The target was a DSP-PTPase phosphatase fused to an NAD+ kinase domain-containing protein, from an unclassified Thalassotalea; the sequence used may represent a single domain.

Target sequence: MELKSIVSKLAMINVMLPQENLLVGGQPTSADLLFLQKMGIRQVINLRPKTEPLGYDEQAICQQLQLFYHVIPVTDITTLTRDNAKQLYQLLVVNEPTLVHCASGNRVGALIALMAFWLQHCSAEDAYFLGLQSGLTKLAPEVKKLLGLSSC

Starting minibinder, 65 residues: MSKLKKYTKEQKKLLIEALEAQVKMEDEGYQPTQEGLILLQDIMNGKEPVNEENLEKFKKLFKPR

Predicted structure:
């Protein structure tokens, strides 16, 4: 799946394909989910807690589309935990084509970096790099601290 | 879970610089254009080289959010 063939057809922002079976980005619309299902996505992992309104019933839409659906609530750095990273890792290990999303993709990149570091045993530098490739933006300073990379 | 793509030390430095520039731009209220997202993915996929010219192009491909 080439990013250029799908980016023009998606409303969701900050779409990236850091790995063959791993699509990341911001909040999809229901039309985005239908399109992605047709393109081969089989699993959706939502990092937004229930307190963030999505504008539609994403679980029900995924159920209708026969997509596996999971929520790993990430709000801020206090929820960038080993347990949440482990949960993400366990869902991705099945190697199904997966969308991981939050509102803008920032929390996705953060949790992927920590998953790579804590669960995949990547070096701190490689984990941070994968995080940036996966949408890490505003949380980058905090992730660098958790990885032991902060120069400040 | 797939393996991380291997980059040379110099390539990683260039990519990190560009991705951190994106972080700064988004903090200032901008987002990558569709062209910018495609360029970044092409660089990461090896369709485009990891070099200063391409990364400077990427840094110019932002729009107000």
């Amino acid at each position: 799946m080439e990013l250029k063939s799908i980016v023009s057809k998606l409303a969701m922002i900050n779409v990236m394909l850091p790995q063959e079976n791993l699509l990341v980005g911001g909040q999809p619309t229901s039309a985005d989910l239908l399109f992605l299902q047709k393109m081969g996505i089989r699993q959706v992992i939502n990092l937004r807690p229930k307190t963030e309104p999505l504008g539609y019933d994403e679980q029900a839409i995924c159920q209708q589309l026969q997509l596996f659906y999971h929520v790993i609530p990430v709000t801020d750095i206090t929820t960038l935990t080993r347990d949440n990273a482990k949960q993400l890792y366990q869902l991705l290990v099945v190697n199904e084509p997966t969308l991981v999303h939050c509102a803008s993709g920032n929390r996705v990149g953060a949790l992927i970096a920590l998953m790579a570091f804590w669960l995949q045993h990547c070096s701190a530098e490689d984990a941070y790099f994968l995080g940036l490739q996966s949408g890490l933006t505003k949380l980058a300073p905090e992730v660098k601290k958790l990885l032991g990379l902060s120069s400040c | 879970m797939s393996k991380l793509k291997k980059y040379t030390k110099e390539q990683k430095k260039l990519l990190i610089e560009a991705l951190e520039a994106q972080v700064k731009m988004e903090d200032e209220g901008y987002q990558p254009t569709q062209e910018g997202l495609i360029l970044l993915q092409d660089i990461m996929n090896g369709k485009e080289p990891v070099n200063e010219e391409n990364l400077e192009k990427f840094k110019k491909l932002f729009k107000p959010r």

The site considered here comprised the target's N-terminal helix and the loop following it, together with helices and loops nearer the C-terminus. All structures and outcomes below were computed, and none was tested by experiment. Each design was made from, and compared with, the best design up to that point, termed the template.

## Design 1: R65->D

With R65->D in place, the binder was predicted to roughly match the template. The edit reversed the charge of the C-terminal residue, but neither sequence could be placed reliably on the target, so no contacts could be compared. The template was unchanged.

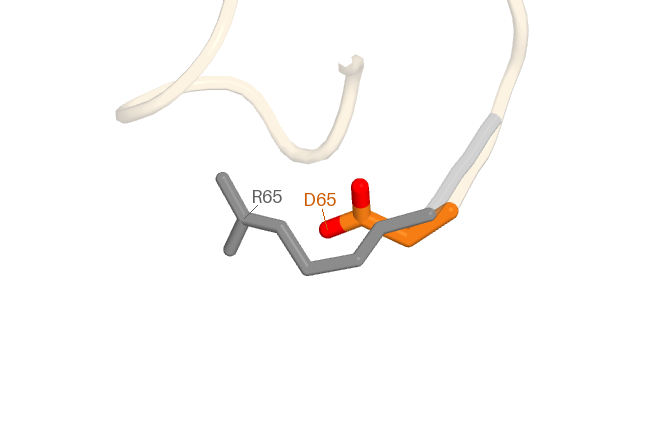
R65->D, with the old binder overlaid on the new pose, the old side chain gray and the new one orange; target residues, blue in close-ups, are too distant to appear. Here and below, any dashes link polar atoms that lie close in one sampled model; the discussion ignores those that don't recur across predictions.

## Design 2: K3->R/E20->D/I38->H/K47->M

Modelling of K3->R/E20->D/I38->H/K47->M placed it below the template. The edits fell in two loops and both helices. The pose remained uncertain, leaving the decline unexplained, and none was kept.

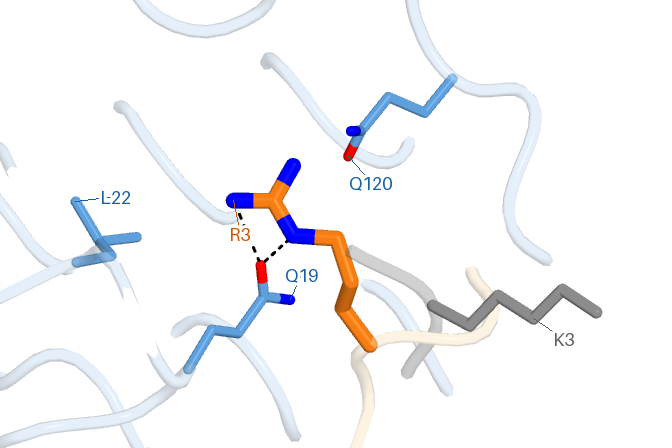
K3->R beside target Q19, L22 and Q120.

## Design 3: S2->L

For S2->L, predicted binding improved greatly. A well-defined pose emerged, in which leucine in the binder's N-terminal loop lay against target Q19, M115, Q120 and L130, and its backbone hydrogen-bonded to Q120. A nonpolar side chain plausibly anchored the loop in this partly hydrophobic pocket as the small, polar serine could not. This became the template.

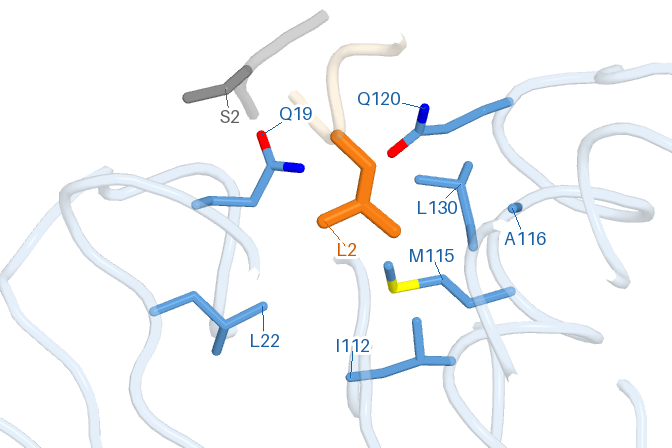
S2->L among target Q19, L22, M115, Q120 and L130.

## Design 4: E26->Y

Per the model, E26->Y probably raised affinity for the target. Both side chains rested on target T137 from helix 1, while binder I16 lost contact with target L132. The ring may have covered the threonine better, although the contacts offered no clear explanation. The edit was carried forward.

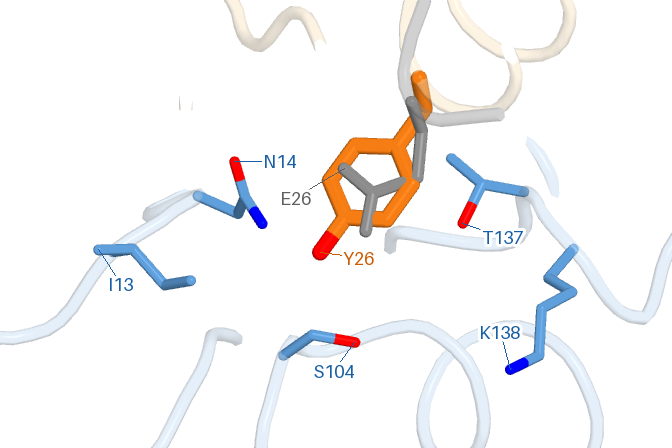
E26->Y near target N14, T137 and K138.

## Design 5: V23->M

Carrying V23->M, the binder formed a much weaker predicted interaction than the template did. Methionine still touched target T137. Binder Y26 gained a hydrogen bond to target N14, and binder E20 came away from target Y128. The longer side chain may have disturbed the seating of helix 1, and valine was retained.

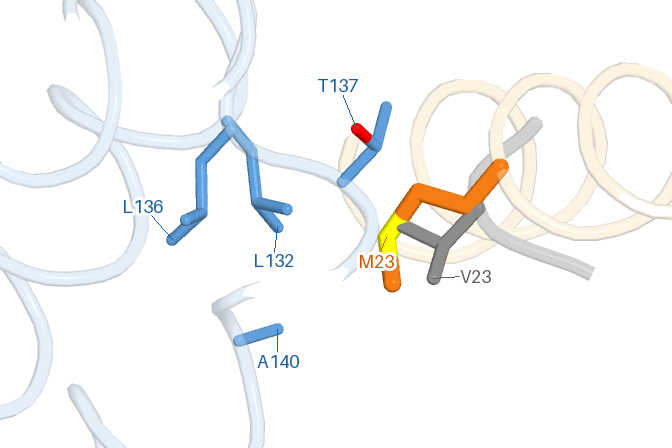
V23->M near target L132, T137 and A140.

## Design 6: I16->D

The complex between the target and the I16->D variant was predicted to be tighter than the template's. This helix 1 position exchanged packing on target F129 for a hydrogen bond to target Y128. Binder L2, L4 and K6 gained contacts with target L22, C122 and D126, respectively. Helix 1 lost several interactions, including a salt bridge from binder K12 to target D126, so the benefit may have come from an overall resettling. Aspartate entered the template.

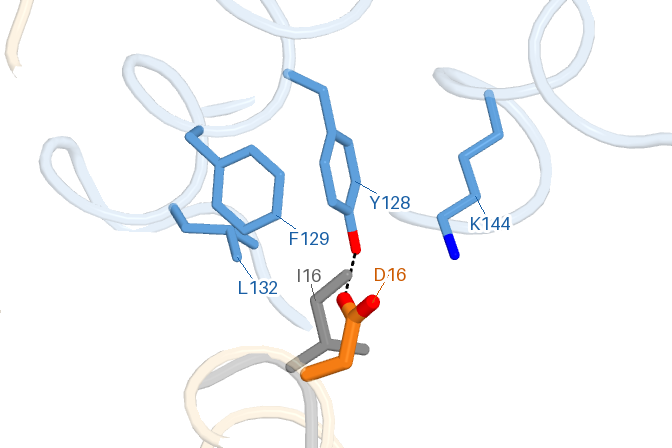
I16->D near target Y128, F129 and K144, with the old binder overlaid on the new pose.

## Design 7: Q34->Y

With Q34->Y in place, the binder was expected to perform about as well as the template. Tyrosine preserved the packing of helix 2 on target V7 and S8, and hydrogen-bonded to the backbone of target L10 instead of V7. The exchange appeared even, and glutamine stayed.

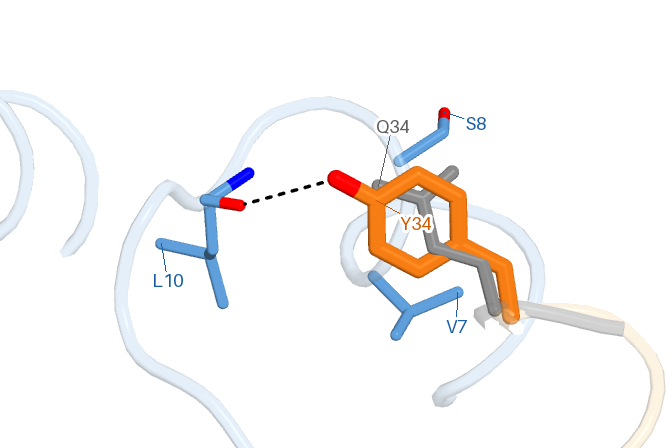
Q34->Y beside target V7, S8 and L10.

## Design 8: L2->N/L19->I/D27->E/I38->V

Modelling of L2->N/L19->I/D27->E/I38->V placed it far below the template. Asparagine left the pocket leucine had filled and only grazed target Q19, and binder K3 lost its backbone hydrogen bond to that residue. Binder E27 did not maintain the salt bridge to target K138, and binder V38 no longer reached target V7. Position 19 kept its partners. Loss of the leucine anchor was a likely contributor, but was not isolated. All four edits were discarded.

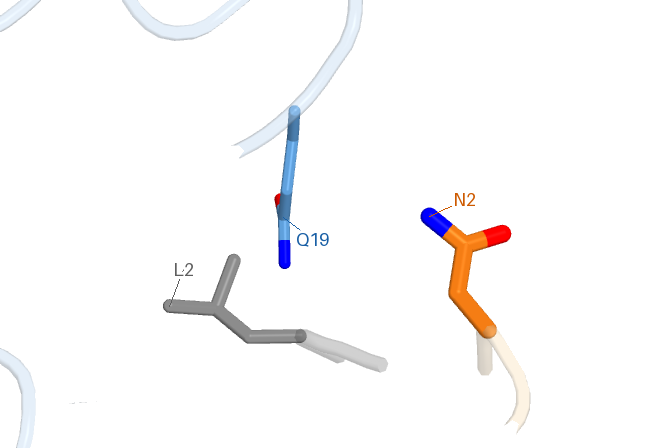
L2->N near target Q19, with the old binder overlaid on the new pose.

## Design 9: D16->W

For D16->W, computed binding became much worse. Tryptophan lay against target E125, Y128 and F129 but gave up the hydrogen bond to Y128, and the pose shifted. Despite new contacts elsewhere, binder L2 lost target L22 and binder K6 lost its salt bridge with target D126. The bulky ring seemingly displaced the binder, and it was not adopted.

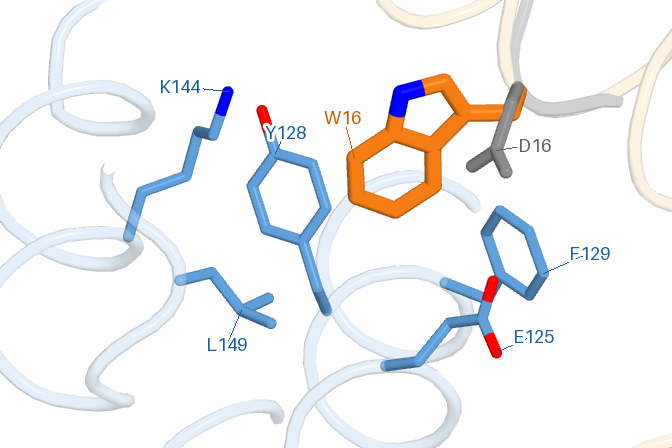
D16->W near target E125, Y128 and F129, with the old binder overlaid on the new pose.

## Design 10: E17->M/L19->H/Y26->E/L40->F

Per the model, E17->M/L19->H/Y26->E/L40->F probably increased affinity. Histidine kept leucine's contacts with target L132 and T137, added A140 and hydrogen-bonded to the T137 backbone. In helix 2, phenylalanine extended from target M16 to L132, while binder L37 and M44 gained target M16 and F129, respectively. Position 17 made no lasting contact, position 26 was marginal before and after, and binder D16 lost its hydrogen bond to target Y128.

Fuller coverage of the hydrophobic surface could explain the gain, though no single edit could be credited. All four were carried forward, restoring the original E26.

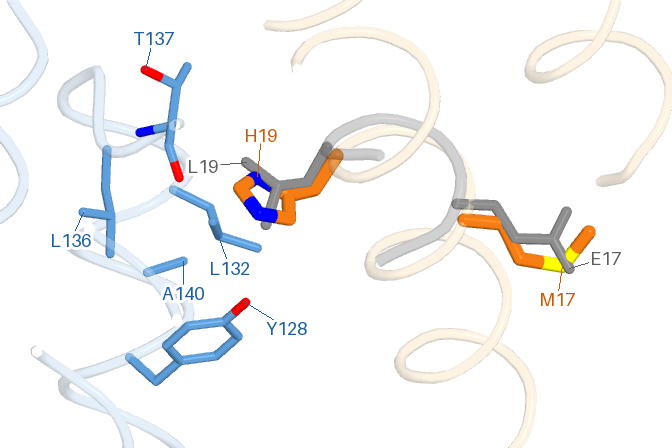
L19->H and E17->M, with target L132, T137 and A140.

## Design 11: L2->S/D16->V/H19->Y/P32->N

Carrying L2->S/D16->V/H19->Y/P32->N, the binder had a far weaker modelled interaction than the template. Serine made no stable contact, and binder K3 lost its hydrogen bond to target Q19. Tyrosine preserved histidine's packing but not its bond to the target T137 backbone. Valine touched target F129, and position 32 remained peripheral. The result was consistent with a need for leucine at position 2, without proving it. The template stood.

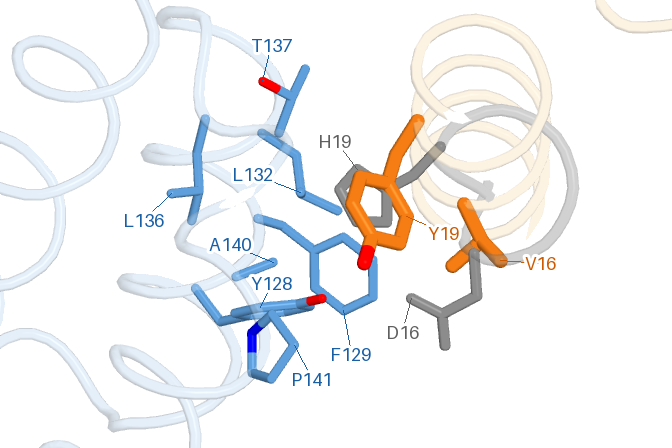
H19->Y and D16->V near target F129, L132, T137 and A140.

## Design 12: I43->V

The complex with the I43->V variant was predicted to be about as tight as the template's. Neither side chain engaged the target consistently from this helix 2 position, so removing one methyl group presumably mattered little. Isoleucine was retained.

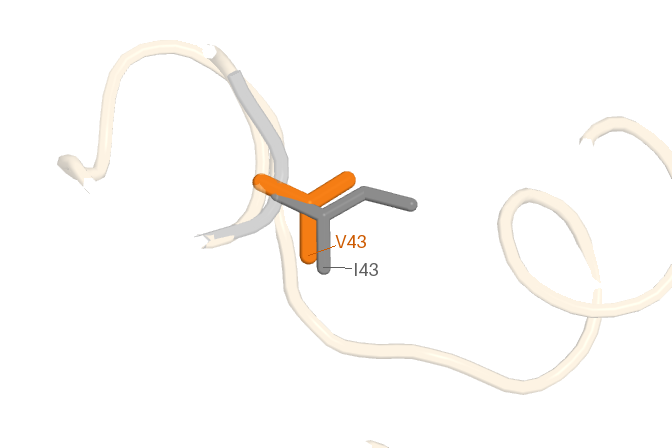
I43->V, with no target residue near enough to be drawn.

## Design 13: K12->L

With K12->L in place, the template was predicted to be much the better binder. Lysine in helix 1 had lain along target E125 and F129 and formed a salt bridge with E125; leucine kept only F129. New polar contacts from binder D16 to target Y128 and K144 did not compensate. The position appeared to need both a long aliphatic stem and a positive tip, and lysine stayed.

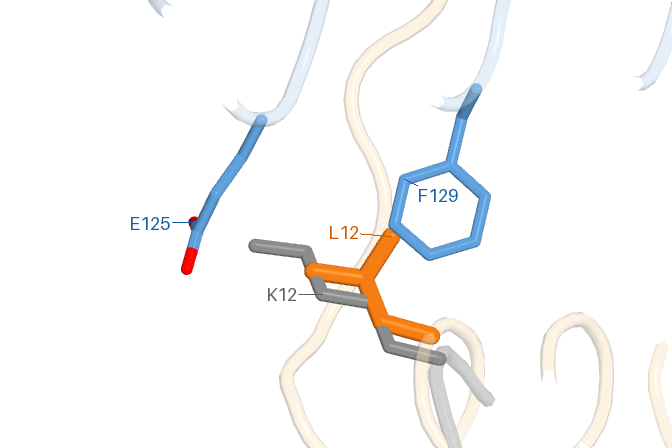
K12->L beside target E125 and F129.

## Design 14: M44->L

Modelling of M44->L placed it below the template. Methionine in helix 2 had spanned target F129 and Q133, whereas leucine touched only Q133. Binder L37 and F40 also lost target M16 and L132, respectively. Leucine probably lacked the reach to cover this patch, and the edit was dropped.

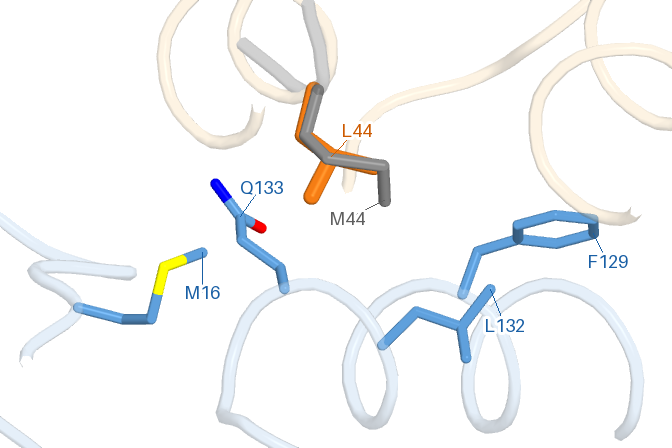
M44->L near target F129, L132 and Q133.

## Design 15: Q41->I

For Q41->I, predicted binding fell sharply. Glutamine in helix 2 had contacted target L3, M16 and L17 and hydrogen-bonded to the L17 backbone. Isoleucine, shorter and lacking a polar group, kept only M16. Binder Q34 also lost its hydrogen bond to target V7, and new polar contacts from binder D42 and N45 did not offset these losses. The amide likely helped fix the helix in place, and glutamine was kept.

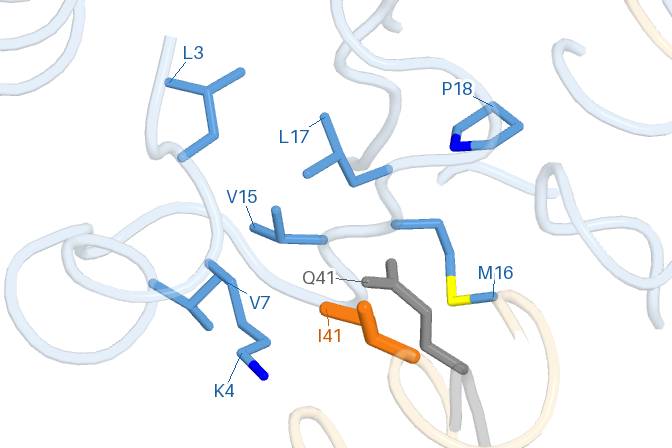
Q41->I among target L3, M16 and L17.

## Design 16: H19->N/Q34->S/I38->L/M44->F

Per the model, H19->N/Q34->S/I38->L/M44->F probably left affinity about the same. Asparagine retained only target L132 and serine only target V7, each losing a hydrogen bond. Leucine reproduced isoleucine's contacts, while phenylalanine held target F129 and Q133 and took over L132 from binder F40. Gains and losses may have cancelled, and the template was unchanged.

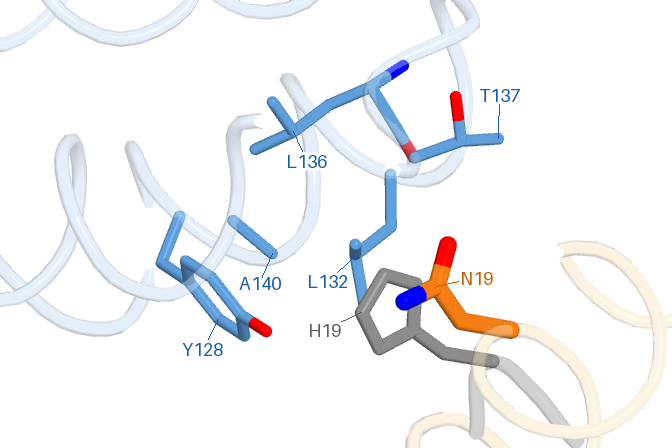
H19->N near target L132, T137 and A140.

## Design 17: M1->H/K12->V/H19->L/Q41->Y

Carrying M1->H/K12->V/H19->L/Q41->Y, the binder formed a much weaker computed interaction than the template did. Histidine at position 1 still touched target Q120. However, valine lost the salt bridge to target E125, and leucine and tyrosine lost the hydrogen bonds to the backbones of target T137 and L17, respectively. Binder L2 and K3 also lost their backbone hydrogen bonds. These combined polar losses plausibly drove the decline, and no edit was kept.

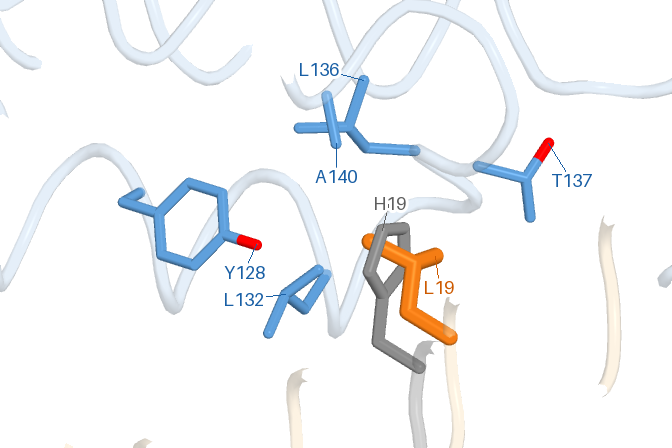
H19->L beside target L132, T137 and A140.

## Design 18: L37->F

The complex with the L37->F variant was predicted to be far less tight than the template's. Leucine in helix 2 had rested on target N14 and M16, but phenylalanine contacted only N14. Farther away, binder K6, Y7 and H19 lost packing on target D126, F129 and A140, respectively. The rigid ring may have fitted poorly and unsettled the wider interface, so leucine remained.

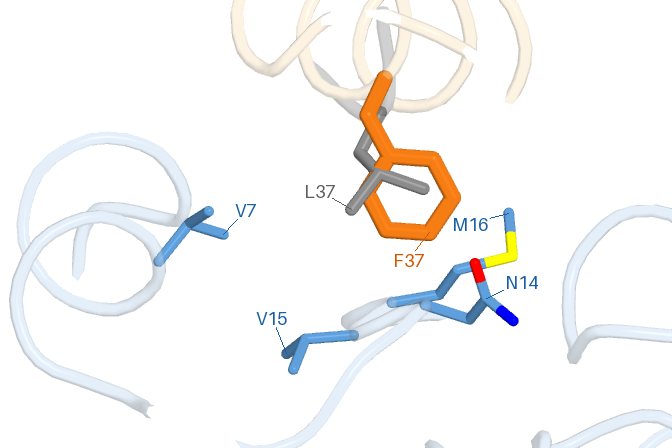
L37->F near target N14 and M16.

## Design 19: I38->A

With I38->A in place, the template was expected to be the far better binder. Isoleucine had covered L3, K4 and V7 on the target's N-terminal helix, whereas alanine reached only K4. Truncation probably left this hydrophobic face uncovered, and the edit was rejected.

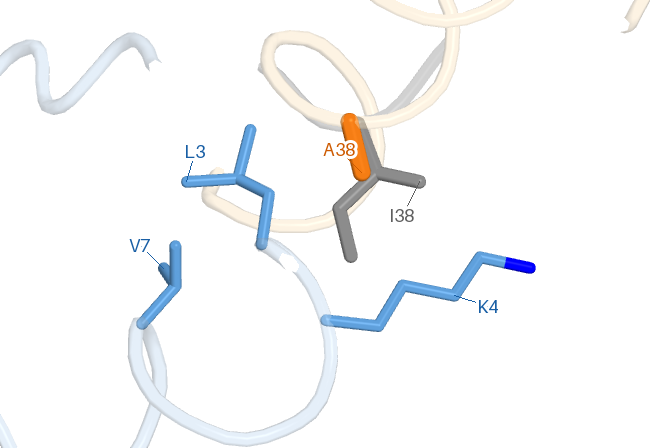
I38->A facing target L3, K4 and V7.

## Sequence and interface preferences

Design 10 was the best overall. It differed from the start by S2->L/I16->D/E17->M/L19->H/L40->F and was predicted to bind far better, with a confidently modelled interface.

Final sequence: MLKLKKYTKEQKKLLDMAHEAQVKMEDEGYQPTQEGLILFQDIMNGKEPVNEENLEKFKKLFKPR

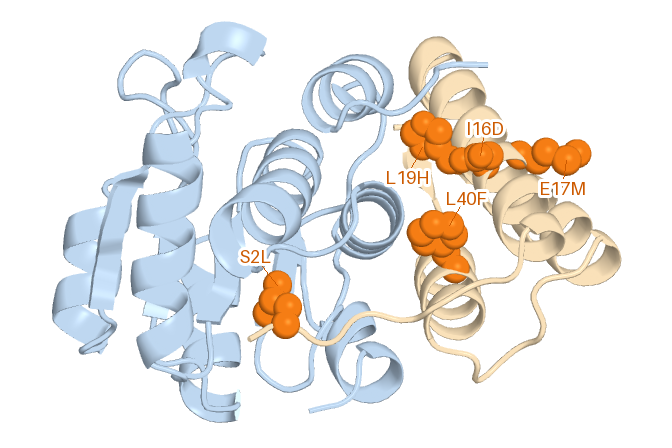
The final complex, with the target pale blue, the binder pale orange and side chains differing from the start shown as orange spheres.

The predictions favored a binder that engaged the target through three segments. In the N-terminal loop, they favored leucine at position 2, set against target L22, M115 and L130. In helix 1, they favored a long, positive side chain at 12 for target E125 and F129, aspartate over isoleucine or tryptophan at 16, and compact valine at 23 against target T137. Histidine at 19 and the salt bridge from binder D27 to target K138 were present in the best design, but their contributions were never isolated.

In helix 2, the predictions favored leucine at 37 against target M16, a full-sized aliphatic residue at 38 over target L3 and V7, and glutamine at 41 to bond with the backbone of target L17. Position 44 was best served by a hydrophobic side chain able to reach target F129, with binder F40 covering target M16 and L132 alongside it. Positions 34 and 43 tolerated the substitutions tried. The changes to avoid, according to the models, were small or polar residues at 2, truncation at 38, extra bulk at 16, 23 or 37, and hydrophobic replacements for the polar contacts at 12 and 41.